Scientist: The target is an EthD family reductase from Actinomycetota: MFKAMIMLTRRDDLTHEQFAHWWLQEHAPMARELPDVRRIVFNLVEQTPDAPCDGITELWFDSREEFDAAYATEIGKNVAADSLAHLTSRLRLFVDEQSVA

The starting nanobody, numbered sequentially along its chain, is: EVQLVESGGRLVRTGGSLRLSCAASGSTSDISEEGWFRQAPGKEREVVALIFPDGGSTWHADFVKGRFTISRDNAKNTVYLQMNSLKPEDTAVYYCAALSDGDGMTYWGQGTQVTVSS

Co-folded model of the target and the binder:
């Protein structure tokens, strides 16, 4: 199982509420259509003065190759374009998930 | 850090053509997605076209499909937007943007004005 975590920071002209509306109501339905994605979780980050980002996406795929292939499709390119239209930062972290409990 | 400089914006007539250029410098090896956005007065900024790192596959917004073409010259670290069949609705400030995988930040140029007259 392959896991990506994506840290998202909203555009400077968006409020946190506008970001959450776009992300959960408009972007999430698009992301749901990514080919071969096994699971998606959207985490709204608690709004504090020093919060490093506004949201964290978790994506599970069978492999890195399946992740790359999904984003190369027209659906995946639409998802990436929609993200760039609403974010000042999108940092992807590829992780080796370890269950501790 | 990435620096982006746009050029080529000017006044053109409806039906005309224009090519925009965006030269990138700095930490360009970390650039992943890059492309063009536009913003008309009183409107939200919108993505026009993107080019991806996977050998240069492209994406174009529906409102420009068939009229605009994004391309890249890797030797010059320059991205182009060829704009054909221009309409008054295309009047906007066009911004070059590049997403860096190194820090996750999107870098922006200062914008170039495109004006399409009747």
């Amino acid at each position: 199982m392959f896991k990506a975590m994506i840290m998202l920071t909203r555009r400077d002209d968006l409020t946190h509420e506008q970001f959450a509306h776009w992300w959960l109501q408009e972007h999430a339905p698009m992301a749901r259509e990514l080919p071969d994605v096994r699971r998606i979780v959207f985490n709204l980050v608690e709004q504090t003065p020093d919060a490093p980002c506004d949201g964290i996406t978790e994506l599970w795929f069978d492999s890195r190759e399946e992740f790359d292939a999904a984003y190369a499709t027209e659906i995946g390119k639409n998802v990436a374009a929609d993200s760039l239209a609403h974010l000042t930062s999108r940092l992807r972290l590829f992780v080796d998930e370890q269950s501790v409990a | 850090e990435v620096q982006l400089v746009e050029s080529g914006g000017r006044l053109v007539r409806t039906g005309g053509s224009l090519r925009l250029s965006c030269a990138a410098s700095g930490s360009t090896s970390d650039i992943s997605e890059e492309g063009w956005f536009r913003q008309a007065p009183g409107k939200e900024r919108e993505v026009v076209a993107l080019i991806f790192p996977d050998g240069g596959s492209t994406w174009h917004a529906d409102f420009v499909k068939g009229r605009f073409t994004i391309s890249r010259d890797n030797a010059k670290n320059t991205v182009y937007l060829q704009m054909n069949s221009l309409k008054p609705e295309d009047t906007a400030v066009y911004y070059c943007a590049a997403l860096s995988d190194g820090d996750g930040m999107t870098y922006w140029g200062q914008g170039t004005q495109v004006t399409v007259s009747s």

Colleague: All structures and binding outcomes here are predicted by computation, not measured.

Scientist: Step one is E33A, in the binder's CDR1. How does it fare?

Colleague: It underperforms the starting design in silico. E33 forms a salt bridge with the target's R90, whereas the short, uncharged alanine only grazes target L84. The binder's D101 pairs with R90 instead, and its F52 loses contact with target A80. The replacement salt bridge apparently does not make up for these losses.

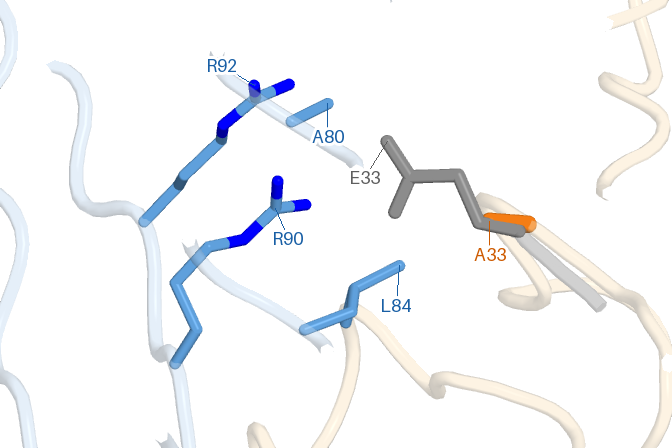
E33A beside target A80, L84, R90 and R92, with the old side chain gray, the new one orange and target residues blue. In every panel, a dashed line is a polar contact in that particular model; the description keeps to bonds found in a majority of the models.

Scientist: What about F52Q in CDR2 together with G104S in CDR3?

Colleague: That pair is predicted to bind far more weakly than the start. F52 rests against the target's K77 and A80, while the G104 backbone hydrogen-bonds to target S89 and R90. The variant has no reliable modelled placement, so its contacts are unknown. Losing the aromatic ring could matter, as could crowding the glycine site, but the effects cannot be separated.

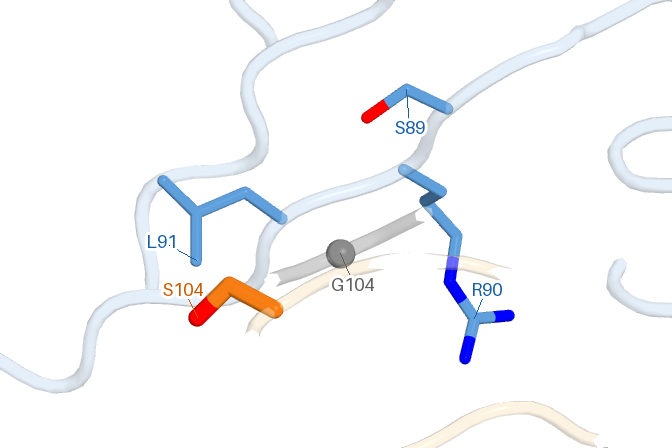
G104S with target S89, R90 and L91.

Scientist: How does the binder take a tyrosine in CDR1, E33Y?

Colleague: The substitution is predicted to destabilize the complex. Tyrosine lies against the target's A80 and L84 and hydrogen-bonds to its R92, but the salt bridge to R90 is gone. This suggests that the negative charge is worth more here than the added packing.

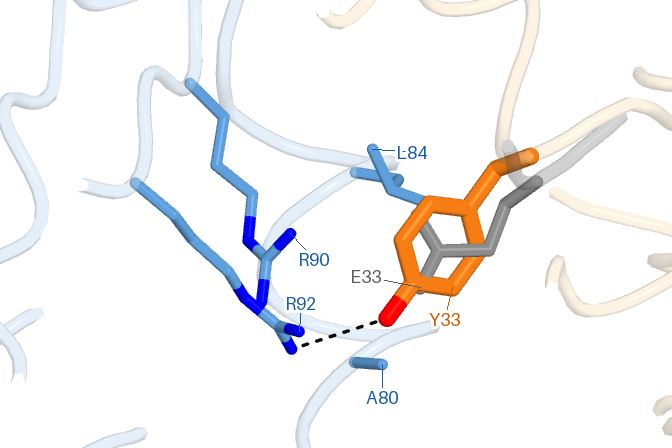
E33Y with target A80, L84, R90 and R92.

Scientist: And lysine at the same position, E33K?

Colleague: It underperforms by a wide margin in silico, so the start remains the running best. No trustworthy arrangement of the complex emerges. A plausible cause is that reversing the charge turns attraction to the target's R90 into repulsion.

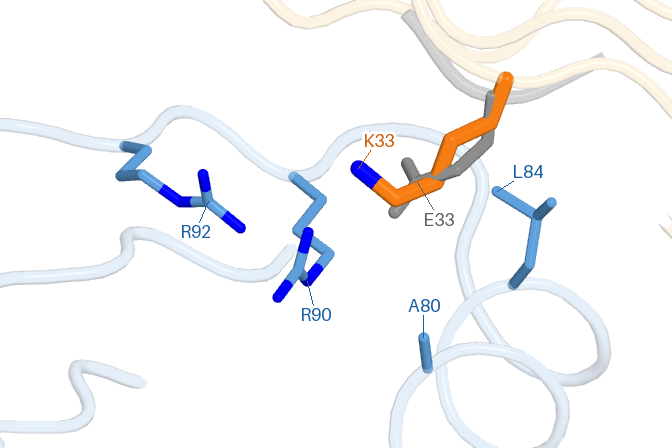
E33K with target A80, L84, R90 and R92.

Scientist: The next step is G55I, in CDR2. What happens?

Colleague: This design is predicted to bind more tightly and becomes the running best. Glycine has no lasting contact with the target, while isoleucine reaches A72 on a target helix, whose methyl group is a natural partner for a hydrophobic side chain. In the binder's CDR3, L99 now packs against target R90 and D101 forms a salt bridge with it, so part of the benefit may be indirect.

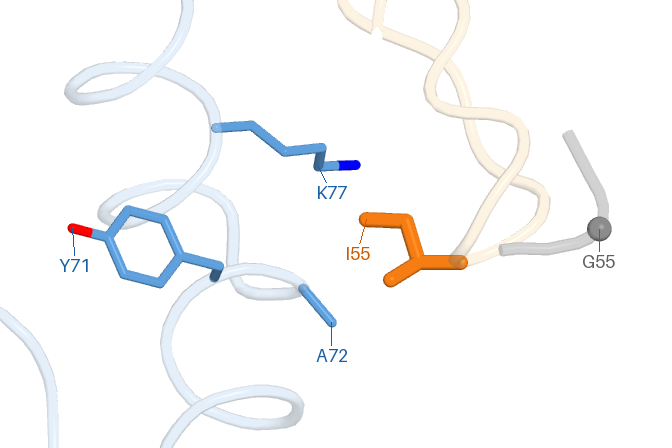
G55I near target Y71, A72 and K77, with the old binder laid onto the new pose.

Scientist: With I55 in place, what do M105I and T106L do in CDR3?

Colleague: Together they are predicted to stabilize the complex, and both carry forward. Binder residue 105 only brushes the target's T88 and S89, before and after. Like the threonine, L106 touches target L84 and shares a backbone hydrogen bond with T88. Leucine may be a better hydrophobic match for L84, though neither substitution can be credited alone. Elsewhere, binder E33 gains contact with L84, while binder F37 leaves target A85 and D101 loses its salt bridge to target R90.

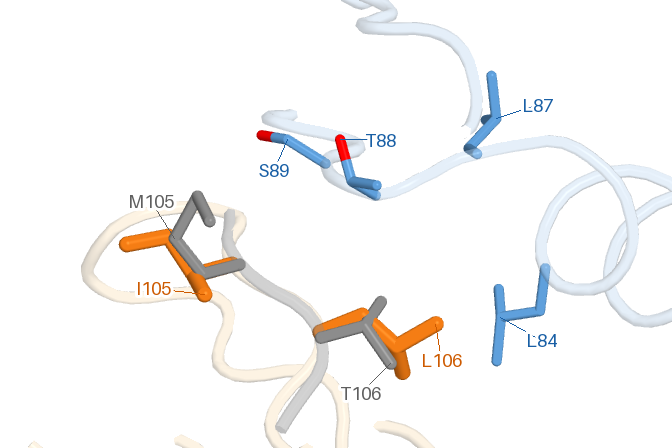
T106L and M105I with target L84, L87, T88 and S89.

Scientist: Suppose two binder aspartates become serines, D30S in CDR1 and D101S in CDR3?

Colleague: Predicted binding is about the same, and the running best stays. Position 30 has no steady target contact with either residue. D101 skims the target's R90 and L91, and serine skims only L91. Binder E33 gains a salt bridge to target R92, while binder L99 comes off R90. Neither aspartate seems essential in this design.

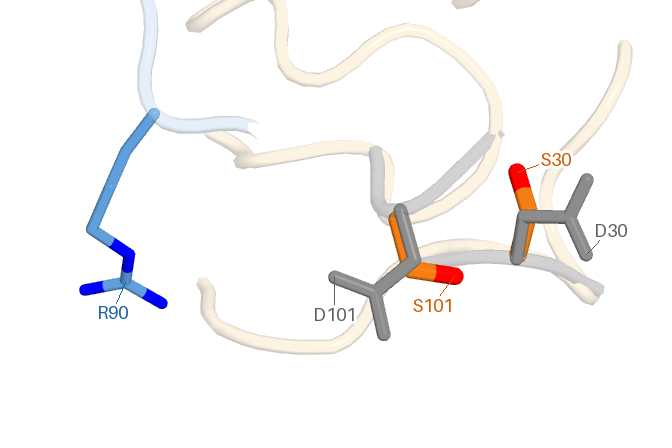
D101S and D30S, with target R90.

Scientist: What does histidine do in CDR3, as L106H?

Colleague: It is predicted to destabilize the complex severely. Yet it keeps the contact with target L84 and the backbone bond to T88, while adding packing against T88 and a hydrogen bond to the target's L87 backbone. Binder F37 also regains target A85. The contacts do not explain the drop. Perhaps a bulky polar ring costs more to bury here than leucine or the smaller threonine.

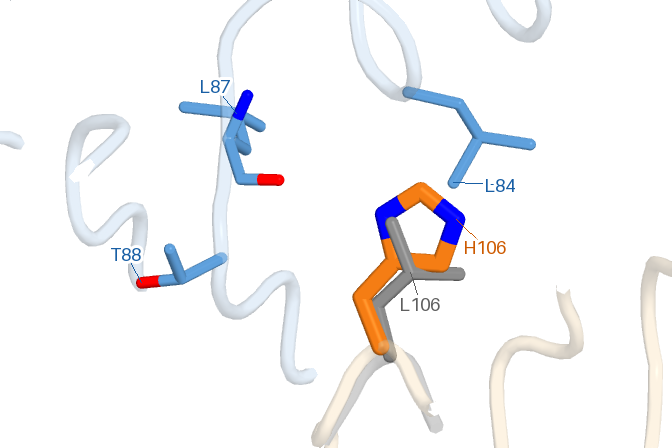
L106H with target L84, L87 and T88.

Scientist: How about two valines, E33V in CDR1 and L50V in CDR2?

Colleague: The variant is predicted to bind much more weakly than the running best. V33 still touches the target's L84 but cannot form the salt bridge with R90. L50 spans target A81 and L84, whereas the shorter valine reaches only L84. Either the missing charge or the reduced cover over the helix could be responsible, or both.

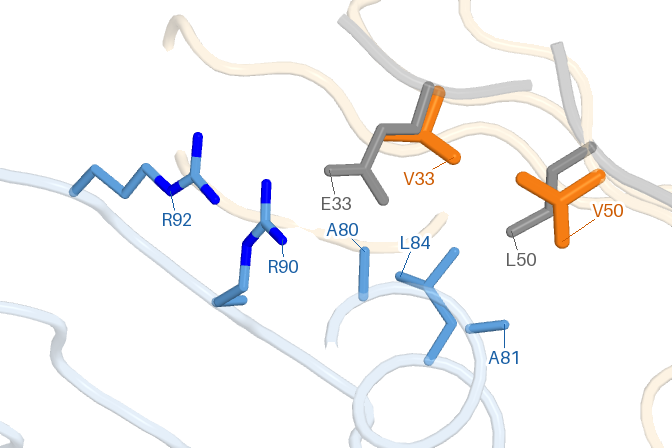
E33V and L50V with target A80, A81, L84, R90 and R92.

Scientist: What comes of P53Y, in CDR2?

Colleague: It performs on a par with the running best in silico and is not kept. Neither proline nor tyrosine holds a contact with the target, although the binder's I55 picks up target K77. A larger side chain seems to offer little where it finds no partner.

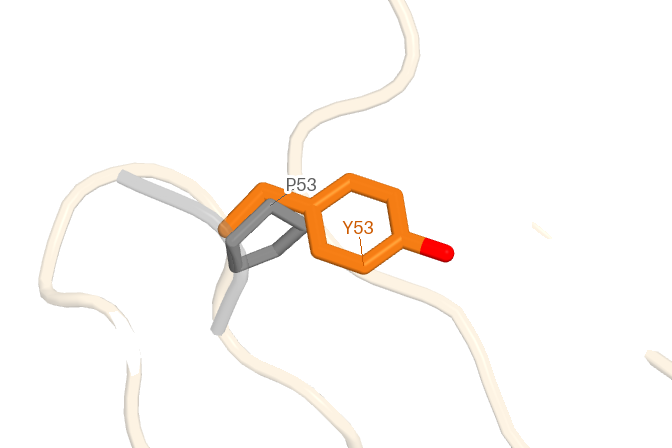
P53Y, with no target residue close enough to be drawn.

Scientist: This step combines W59Y in CDR2 with G104Y in CDR3. What is the result?

Colleague: In silico, it underperforms heavily. Y59 preserves the tryptophan's packing with target K77 and A81 and its hydrogen bond to N78, and also packs against N78. Y104 keeps the backbone bond to target R90 and touches L91, but loses the bond to S89. Binder F37 and V47 gain helix contacts, while the salt bridge from binder E44 to target R11 disappears, as does the packing of L50 and L99 against target L84 and R90, respectively. A ring in place of glycine may shift the whole binder, but W59Y could also contribute.

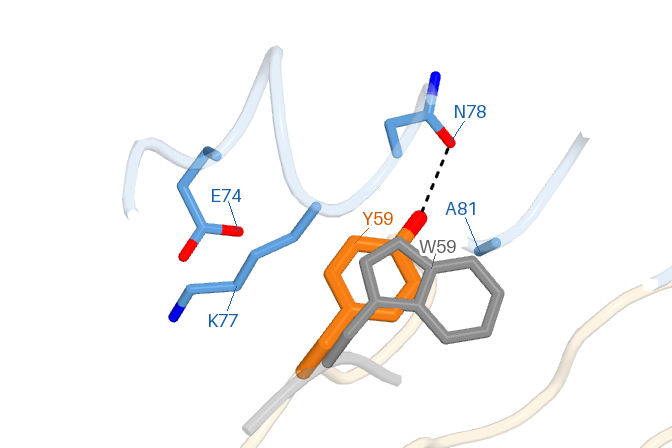
W59Y with target E74, K77, N78 and A81.

Scientist: And G102T, at another CDR3 glycine?

Colleague: The predicted stability of the complex is essentially unchanged, so glycine stays. Both residues make only glancing contact with the target's L91. This position appears to lie at the rim, where threonine fits without adding anything useful.

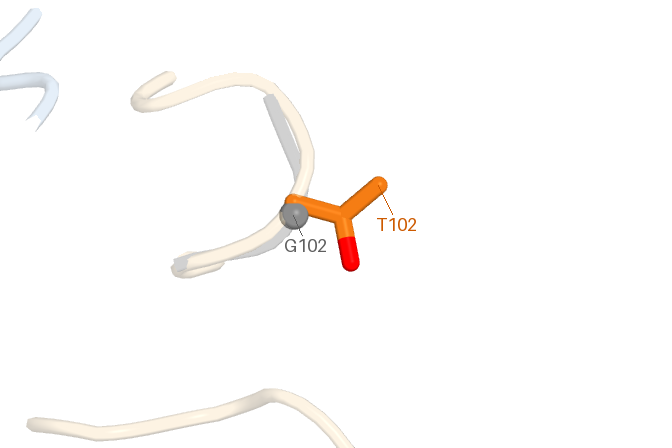
G102T, with no target residue near enough to be drawn.

Scientist: What if the binder's L106 becomes its isomer, L106I?

Colleague: That roughly matches the running best in silico, and leucine is retained. Isoleucine keeps the packing with target L84 and the backbone bond to T88, and additionally leans on L87 and T88. The site seems to accept either aliphatic shape, with no evident reward for the extra contacts.

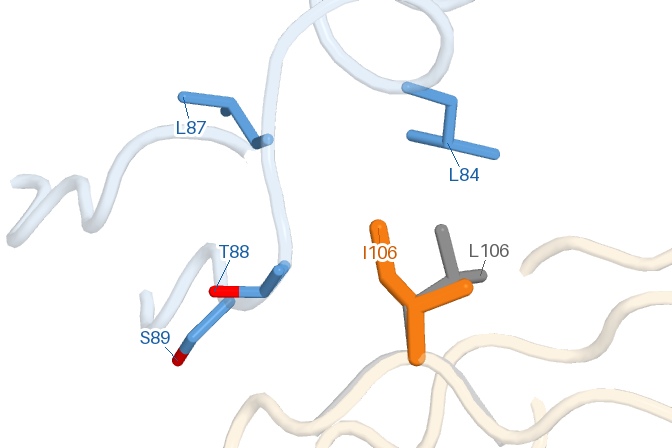
L106I with target L84, L87, T88 and S89.

Scientist: E33K comes up again, now on the binder carrying I55, I105 and L106. How does it do?

Colleague: It is predicted to bind more weakly than the running best. This time the modelled contacts are available: lysine lies along the target's A80 and L84, but its positive charge sits near R90 and R92, replacing the glutamate's salt bridge to R90. Binder D101 pairs with target R92 without rescuing the design. That supports the earlier inference of charge repulsion.

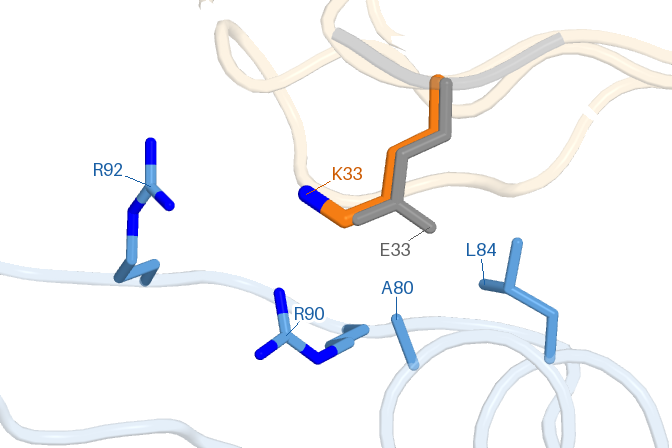
E33K beside target A80, L84, R90 and R92.

Scientist: What about E33D in CDR1 with F52L in CDR2?

Colleague: The combination underperforms in silico. Aspartate retains both the salt bridge to target R90 and the contact with L84. Leucine at binder position 52 still meets target K77 but no longer reaches A80. That lost packing is the visible difference, although a shorter acid might also make a less favorable salt bridge.

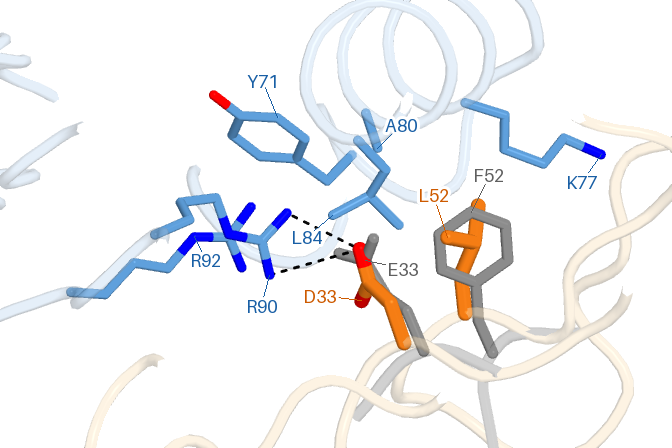
E33D and F52L with target Y71, K77, A80, L84, R90 and R92.

Scientist: And F52Y alone, in the binder's CDR2?

Colleague: Adding that hydroxyl is predicted to destabilize the complex. Tyrosine, like leucine, stays against the target's K77 and loses A80. With no accompanying substitution, this points more directly to phenylalanine, whose wholly nonpolar ring probably sits better across the lysine's hydrocarbon stem and the alanine's methyl group.

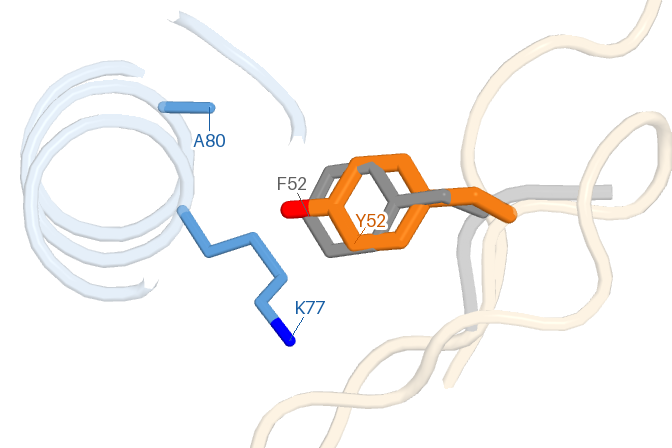
F52Y with target K77 and A80.

Scientist: How does E33Y in CDR1 behave alongside I105L in CDR3?

Colleague: Weaker binding is predicted, so neither is adopted. Y33 packs against the target's A80, L84 and R90 and hydrogen-bonds to R90 and R92, while binder D101 forms a salt bridge with R90. Binder residue 105 remains at the fringe of target T88 and S89. Since E33Y also underperforms alone on the starting design, losing the glutamate is the likelier cause.

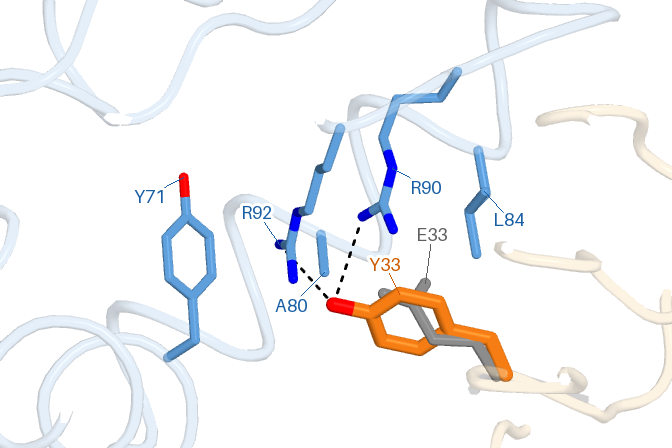
E33Y with target Y71, A80, L84, R90 and R92.

Scientist: What follows from L50T in CDR2 plus G102M in CDR3?

Colleague: This pair underperforms the running best in silico. The smaller, more polar T50 keeps target A81 but loses L84, and M102, like glycine, hardly meets target L91. The binder's E44, F52 and I55 also lose their contacts with target R11, A80 and A72, respectively. Because position 102 tolerates threonine, L50T is the more natural suspect, though methionine could have its own cost.

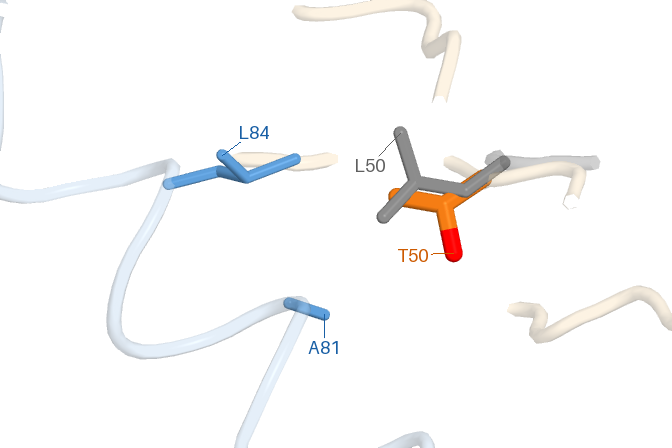
L50T with target A81 and L84.

Scientist: Which design is best overall?

Colleague: The one carrying G55I, M105I and T106L, which is predicted to bind far more tightly than the start and has a confidently modelled interface: EVQLVESGGRLVRTGGSLRLSCAASGSTSDISEEGWFRQAPGKEREVVALIFPDIGSTWHADFVKGRFTISRDNAKNTVYLQMNSLKPEDTAVYYCAALSDGDGILYWGQGTQVTVSS

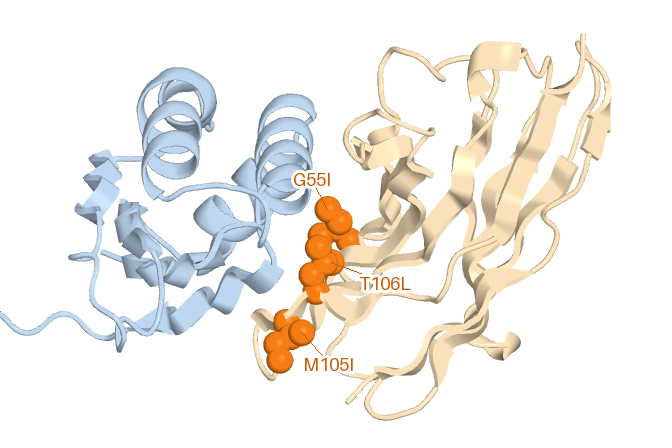
The whole final complex, with the target pale blue, the binder pale orange and side chains that differ from the start as orange spheres.

Scientist: So what does this target want from a binder?

Colleague: The predictions favor hydrophobic cover over its helical surface. Binder I55 meets target A72, F52 spans K77 and A80, and L50 spans A81 and L84. Binder W59 lies on K77 and A81 and hydrogen-bonds to N78, while framework F37 and V47 touch target L84 and A85. Along the target's strand, the backbones of binder G104 and L106 bond to the stretch from T88 to R90, and leucine or isoleucine suits position 106. The target's arginines are met by acids, with binder E33 at R90 and E44 at R11, though E44 is never varied.

The predictions disfavor a neutral or positive residue at binder position 33, histidine at 106 and tyrosine at 52. Shrinking L50 or enlarging G104 also looks risky, on evidence from paired substitutions only. Binder positions 30, 53, 101 and 102 appear more forgiving. Overall, the favored binder adds nonpolar packing while keeping the E33 salt bridge and the backbone pairing intact.